# Reading a minibinder interface on a Photobacterium UspA domain

A leucine on a strand near the target's C-terminus lay at the centre of this site, flanked by helices. The target was a UspA domain-containing protein from Photobacterium, and the binder was an 82-residue miniprotein. All the structures and binding outcomes here came from computation, and none was measured.

Target sequence: MYKKVLYALDIDSKPYLLKAIALADQLNAELFVGYATNLDEQLFSDDAYLGNTVGDDIVNTEKAELESKIQALITDTTINRDHVCIVNGPVGMAIERLATNLSVDLVVMANSHHYFSFLSKNALLIKLATHHDFLSLS

Starting binder: GKKDEDVFILFSKNPIAAAAPSWKSTIKELKEEDPEAYKEFLKNSGKRSFVFSIKELKEAIKSSKDPKNVKLLKAILAILQS

Structure prediction before any mutation:
Amino acid sequence: MYKKVLYALDIDSKPYLLKAIALADQLNAELFVGYATNLDEQLFSDDAYLGNTVGDDIVNTEKAELESKIQALITDTTINRDHVCIVNGPVGMAIERLATNLSVDLVVMANSHHYFSFLSKNALLIKLATHHDFLSLS
Amino acid sequence: GKKDEDVFILFSKNPIAAAAPSWKSTIKELKEEDPEAYKEFLKNSGKRSFVFSIKELKEAIKSSKDPKNVKLLKAILAILQS
């Protein structure tokens, strides 16, 4: 049976987060929450390179703001703060790697995740299902 | 909760009720977009992939003879209807 569940966070949808929490509770499973970001890639691709010290300060500030937004989202829930994981990279690769590192039994994602184009969404879903049991909530 | 056409997709290596047919077009798109991922998918997961509507989920619960699968499917149904 499932003992570890990873929810790939749709940061813009509290209702799907609540569904993922309820699902883990129904399964008596530990819930982990993963969020894939492209913060490091944004810094190097779009903005002027200002030097290592200034670049690090910008990345650290934006990372802290992201962490604060996620904490505000989960503060009224039972989610264990130590089980919230922010990872860098494309959603499919980053979430798959995280699921492997945590040895999760089930990956859960919202079907309406806004980071996907139609084609990328379908390829992502099947890629995630290749290595882990996978549930997409609509 | 919502009354209507909540749809979920379950890919699982565990024996679960018969696969829903609605995901075949997505598998075809994977073959076209990422042939390497498609080959790996066929190797590891292609025989037990399921896509469910609420109607199909209720039918799978009714027809399944494995109590562990029924418990899982009922948990999913409860979440989708909350």

In the starting model, the binder's strand paired with the target strand carrying that leucine, Leu135. The binder's first and second helices lay around target Ile126, and its fourth helix lay against target Leu23 and Leu27. Each round made substitutions in the parent sequence, meaning the best binder up to that point, and was compared with it.

## Round 1: Glu33 to Gly and Ile79 to Thr

Changing Glu33 to Gly in the first helix and Ile79 to Thr in the fourth left predicted binding about the same. Glycine gave up most of the glutamate's contact with target Leu119. Threonine still met target Lys19 and Leu23 but lost Ala22. Neither contact seemed essential at this stage, and the parent sequence was kept.

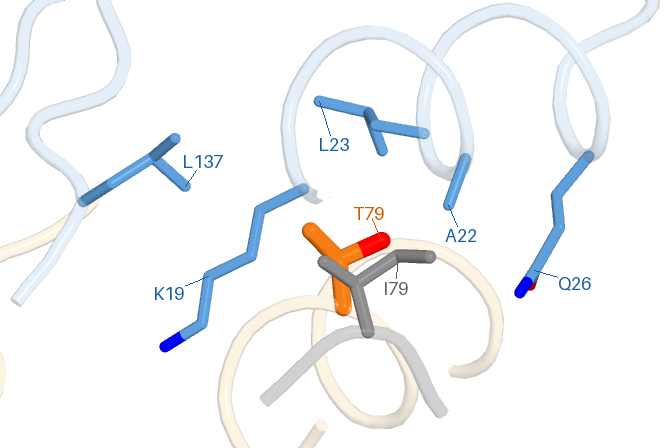
Ile79 to Thr beside target Lys19, Ala22 and Leu23, with the old side chain gray, the new one orange and target residues blue. Here and below, any dashes link polar atoms that lie close in one sampled model; the text counts only contacts that most of the models share.

## Round 2: Glu40 to Asp

Glu40 to Asp, in the second helix, made no real difference to the modelled interface. Glutamate had rested against target Thr130 and His131 and hydrogen-bonded to the histidine, whereas the shorter aspartate only grazed Thr130. That bond apparently contributed little, as is common for polar contacts that compete with water. Glu40 stayed.

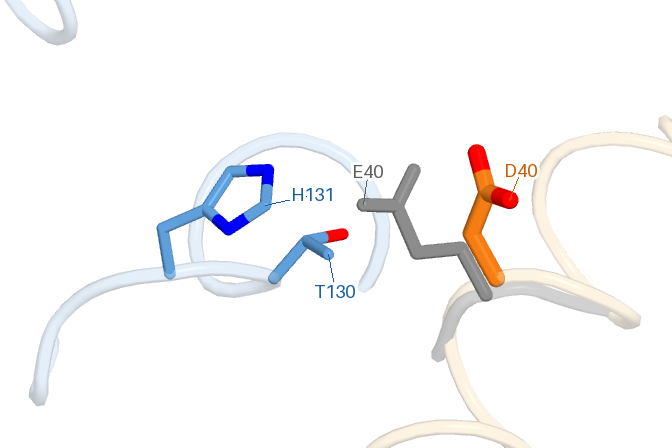
Glu40 to Asp, with target Thr130 and His131.

## Round 3: Ile9 to Glu and Ser12 to Lys

With Ile9 to Glu in the strand and Ser12 to Lys in the following loop, the design was far less likely to bind, by the model. Ile9 had paired its backbone with target Ser136, and Ser12 had hydrogen-bonded to target Asp133. The variant could not be placed reliably, so this round could not divide the blame. Both substitutions were dropped.

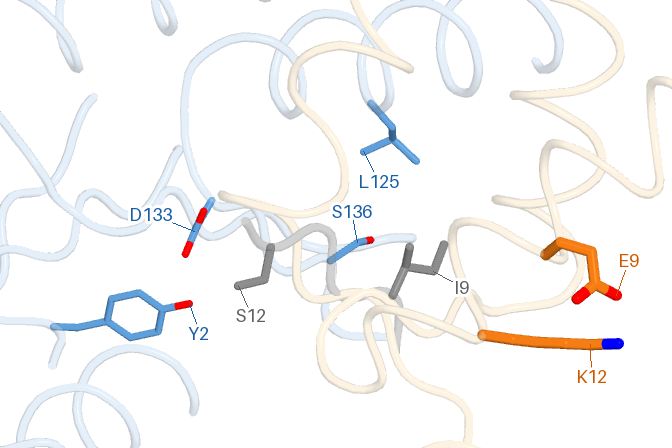
Ile9 to Glu and Ser12 to Lys, overlaid on the parent's pose near target Ser136 and Asp133.

## Round 4: Thr26 to Tyr and Ile79 to Met

The modelled interaction got stronger with Thr26 to Tyr in the first helix and Ile79 to Met in the fourth. Tyrosine lost the threonine's packing against target Asn122 and only brushed Leu125. Methionine kept target Lys19 and Leu23 and reached Leu137 in place of Ala22, while binder Lys68 gained contact with target Tyr2.

A long, flexible, nonpolar side chain plausibly suited the gap between the target's helix and strand, though the two substitutions could not be credited separately here. Both entered the parent sequence.

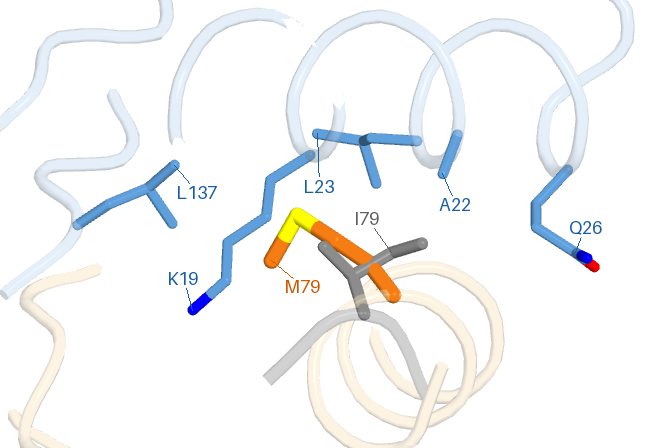
Ile79 to Met among target Lys19, Ala22, Leu23 and Leu137.

## Round 5: Leu10 to Thr

Predicted binding was weaker after Leu10 to Thr in the strand. Leucine had packed against target Leu135, and the variant had no dependable pose. Threonine generally suits strands, but it is smaller and more polar, so it probably covered the target's leucine poorly. Leu10 was retained.

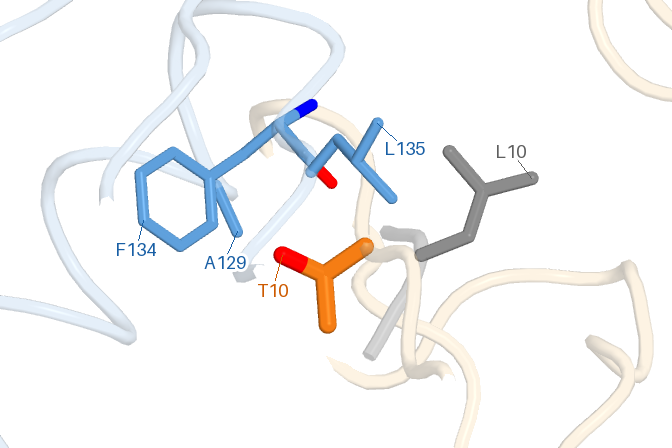
Leu10 to Thr, overlaid on the parent's pose beside target Phe134 and Leu135.

## Round 6: Ile9 to Leu

Ile9 to Leu, also in the strand, came out level in the prediction. Both residues made the same backbone pairing with target Ser136, suggesting that the exact branching of this nonpolar side chain mattered little. With nothing gained, the parent sequence kept isoleucine.

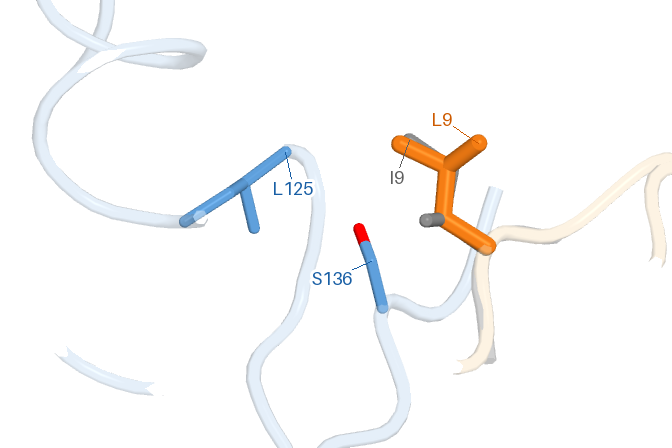
Ile9 to Leu, with target Leu125 and Ser136.

## Round 7: Leu10 to Trp and Ala75 to His

The modelled interface deteriorated when Leu10 to Trp in the strand was combined with Ala75 to His in the fourth helix. Leu10 had covered target Leu135, and Ala75 had sat against target Gln26 and Leu27. Either larger ring could have crowded the interface, but the variant's placement was too uncertain to tell. Neither was carried forward.

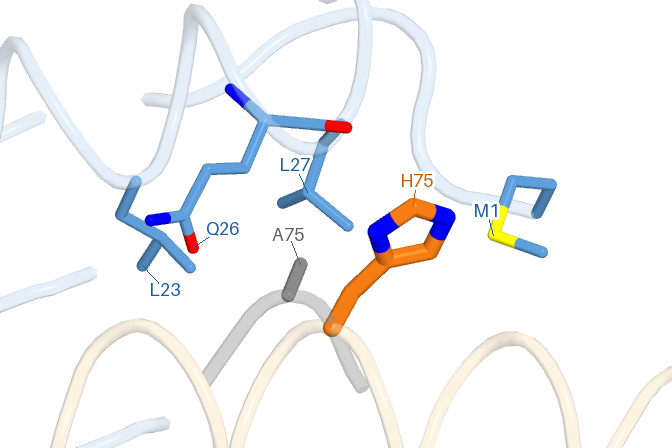
Ala75 to His near target Leu23, Gln26 and Leu27.

## Round 8: Phe8 to His

Phe8 to His, at the start of the strand, came out far ahead in the prediction. Phenylalanine had packed on target Leu135. Histidine instead lay against the target's terminal Ser138 and hydrogen-bonded to its backbone. Binder Tyr26 also gained a hydrogen bond to target Asn122.

Binder Val7 lost its backbone bond to Ser138, and binder Lys68 and Lys71 lost contact with target Tyr2 and Leu27, respectively. A ring able to hydrogen-bond probably suited the polar end of the target chain well enough to outweigh those losses. His8 joined the parent sequence.

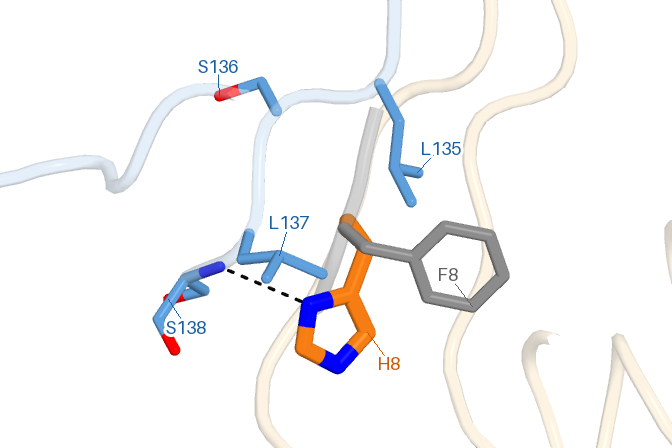
Phe8 to His along target Leu135 to Ser138.

## Round 9: Leu72 to Lys

Leu72 to Lys, in the fourth helix, made the modelled interaction much weaker. Leucine had nestled against target Tyr2 and Leu27, and the model found no convincing pose with lysine. Placing a charge against this largely nonpolar patch was the likely cost, and the substitution was discarded.

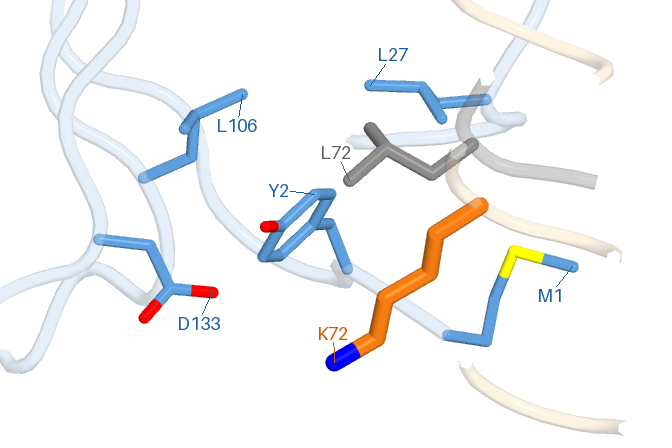
Leu72 to Lys near target Met1, Tyr2, Leu27 and Leu106.

## Round 10: Phe11 to Tyr

After Phe11 to Tyr in the strand, the design fell far behind in the prediction. Tyrosine kept the packing on target Ala129 and Phe134 and the backbone pairing with Phe134, although binder Arg48 lost its hydrogen bond to the backbone of Ala129. The added hydroxyl may have been hard to accommodate, but the contacts did not fully explain so large a drop. Phe11 remained.

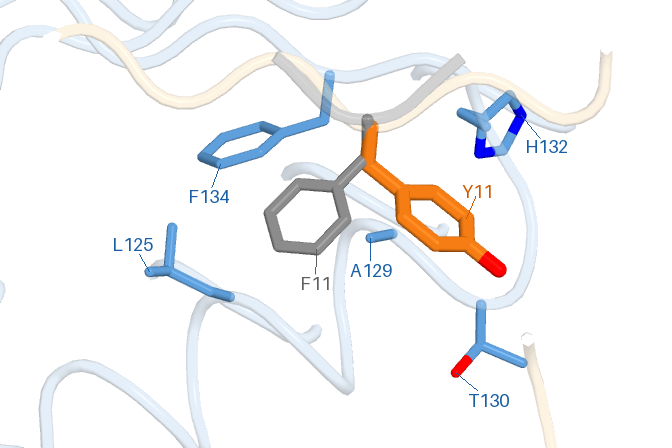
Phe11 to Tyr, with target Ala129, Thr130 and Phe134.

## Round 11: Met79 to Thr

Predicted binding was much weaker with Met79 to Thr in the fourth helix. In the current parent sequence, methionine touched target Lys19, Ala22, Leu23 and Leu137, of which threonine kept only Lys19 and Leu23. The binder shifted: its Leu72 left target Leu27, its Ala75 and Ala78 left Gln26, and its Arg48 gained a bond to the backbone of target Thr130.

Threonine had been tolerated in round 1, but there it replaced isoleucine, which did not reach Leu137 either. Methionine's extra reach seemed to matter, and it was kept.

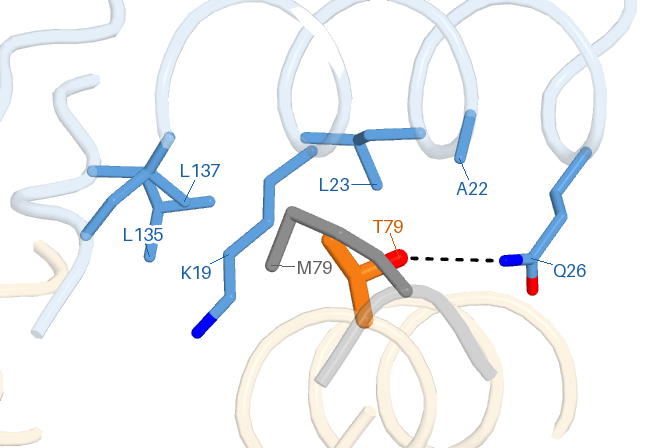
Met79 to Thr among target Lys19, Ala22, Leu23 and Leu137.

## Round 12: Met79 to Val

The modelled interface deteriorated sharply with Met79 to Val. Valine also kept only target Lys19 and Leu23, and the binder moved again. Its Glu29 gained a bond to target Asn122, and its Leu30 met Ala123 and Ile126. Along its strand, however, His8, Ile9 and Leu10 lost their respective contacts with target Ser138, Ser136 and Leu135.

Since valine is nonpolar, short reach explained both replacements better than threonine's hydroxyl did. Met79 stayed.

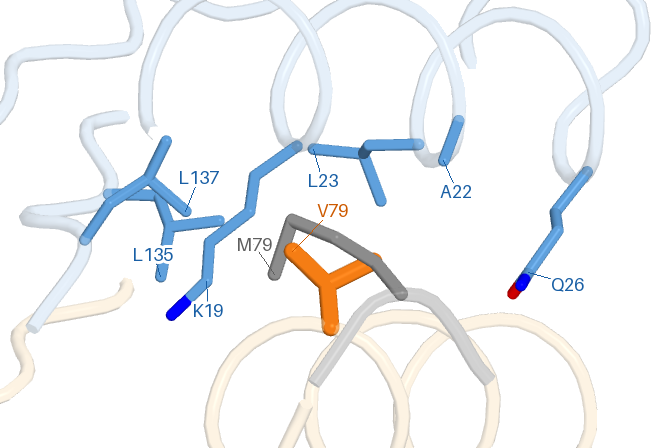
Met79 to Val, with target Lys19, Leu23, Leu135 and Leu137.

## Round 13: Val7 to Arg and Lys13 to Tyr

Val7 to Arg and Lys13 to Tyr, in the loops flanking the strand, left the design far less likely to bind, by the model. Arginine, like valine, scarcely reached target Ser138. Tyrosine kept the backbone bond to target Asp133, packed along Thr130, His131 and His132, and hydrogen-bonded to the backbone of Thr130 and His131. Binder Lys68 also regained target Tyr2.

These added contacts did not explain the decline, and neither substitution was isolated. Both were dropped.

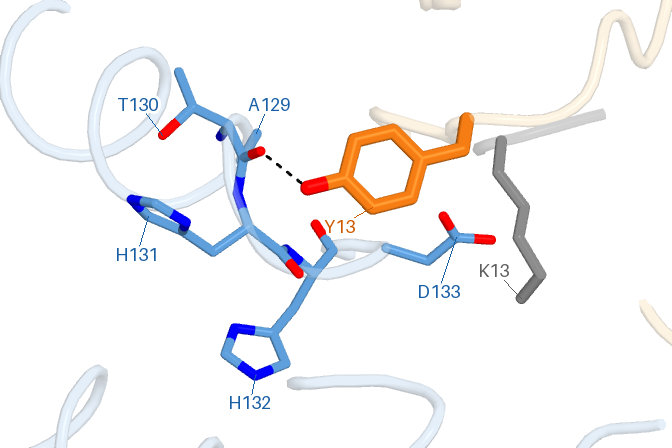
Lys13 to Tyr beside target Thr130, His131, His132 and Asp133.

## Round 14: His8 to Val

His8 to Val, in the strand, made predicted binding far weaker. Valine gave up target Ser138 and packed on Leu135, as phenylalanine had. Binder Val7 regained its backbone bond to Ser138, Lys68 returned to target Tyr2, and Lys71 bonded to the backbone of target Leu27, while binder Arg48 lost its bond to target Ala129.

This largely reversed round 8, supporting the inference that the histidine's hold on Ser138 was worth more than additional nonpolar cover for Leu135. His8 was retained.

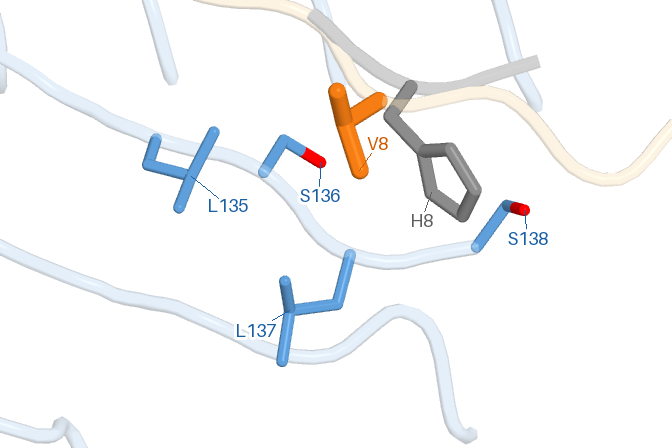
His8 to Val along target Leu135 to Ser138.

## Round 15: Ile9 to Glu

On its own, Ile9 to Glu put the design far behind in the prediction. No reliable pose replaced the one in which isoleucine paired with target Ser136. Given that leucine was tolerated, this strand position probably needed a nonpolar side chain, even though its contact ran through the backbone. Glutamate alone could therefore have accounted for round 3, leaving Ser12 to Lys unresolved. Ile9 was kept.

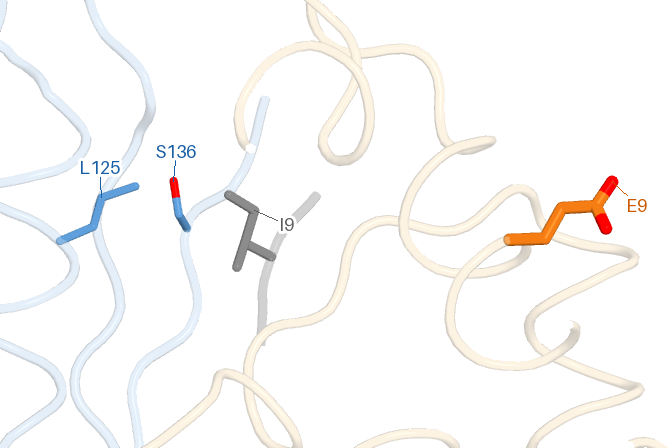
Ile9 to Glu, overlaid on the parent's pose near target Leu125 and Ser136.

## Round 16: Ala75 to Leu

The modelled interaction got much weaker with Ala75 to Leu in the fourth helix. Alanine had fitted against target Gln26 and Leu27, and the leucine variant could not be placed with confidence. Together with the histidine in round 7, this suggested that there was little room between the helices, even for a nonpolar side chain. Alanine stayed.

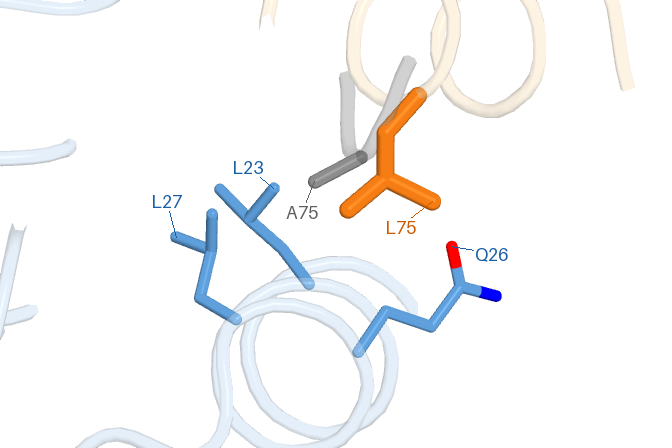
Ala75 to Leu facing target Leu23, Gln26 and Leu27.

## The final design

The best design was the one from round 8, carrying Phe8 to His, Thr26 to Tyr and Ile79 to Met. It came out far ahead of the starting binder in the prediction, with a confidently modelled interface.

Final binder: GKKDEDVHILFSKNPIAAAAPSWKSYIKELKEEDPEAYKEFLKNSGKRSFVFSIKELKEAIKSSKDPKNVKLLKAILAMLQS

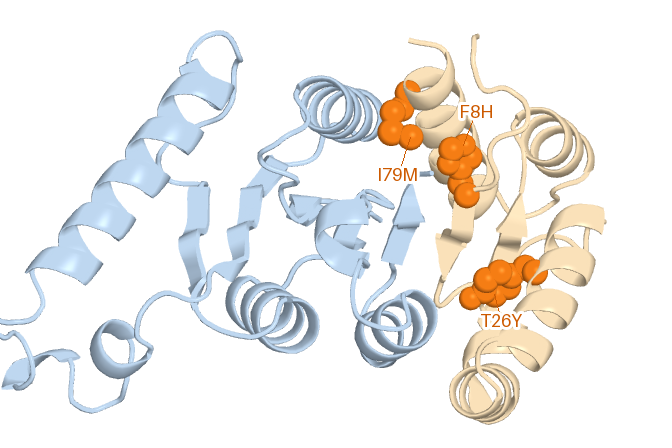
The final complex, with the target pale blue, the binder pale orange and side chains that differ from the start as orange spheres.

## What this target wants from a binder

The predictions favored a binder strand paired with target Phe134 and Ser136. Along it, they preferred histidine at position 8 to engage target Ser138, isoleucine or leucine at 9, leucine at 10 against target Leu135, and phenylalanine at 11 against target Ala129 and Phe134.

On the binder's fourth helix, they favored leucine at 72 against target Tyr2 and Leu27, a small alanine at 75, and methionine at 79 reaching from target Leu23 to Leu137. Binder Tyr26 bonded to target Asn122 in the final model, but its contribution was never isolated.

The changes to avoid, by the model, were glutamate at 9, lysine at 72, threonine at 10, a hydroxyl on the ring at 11, extra bulk at 75, and short side chains in place of His8 or Met79. Trimming the contacts of binder Glu33 and Glu40 cost little in the prediction, while the designs that improved matched side-chain size and polarity to the target's C-terminal strand and the helix beside it.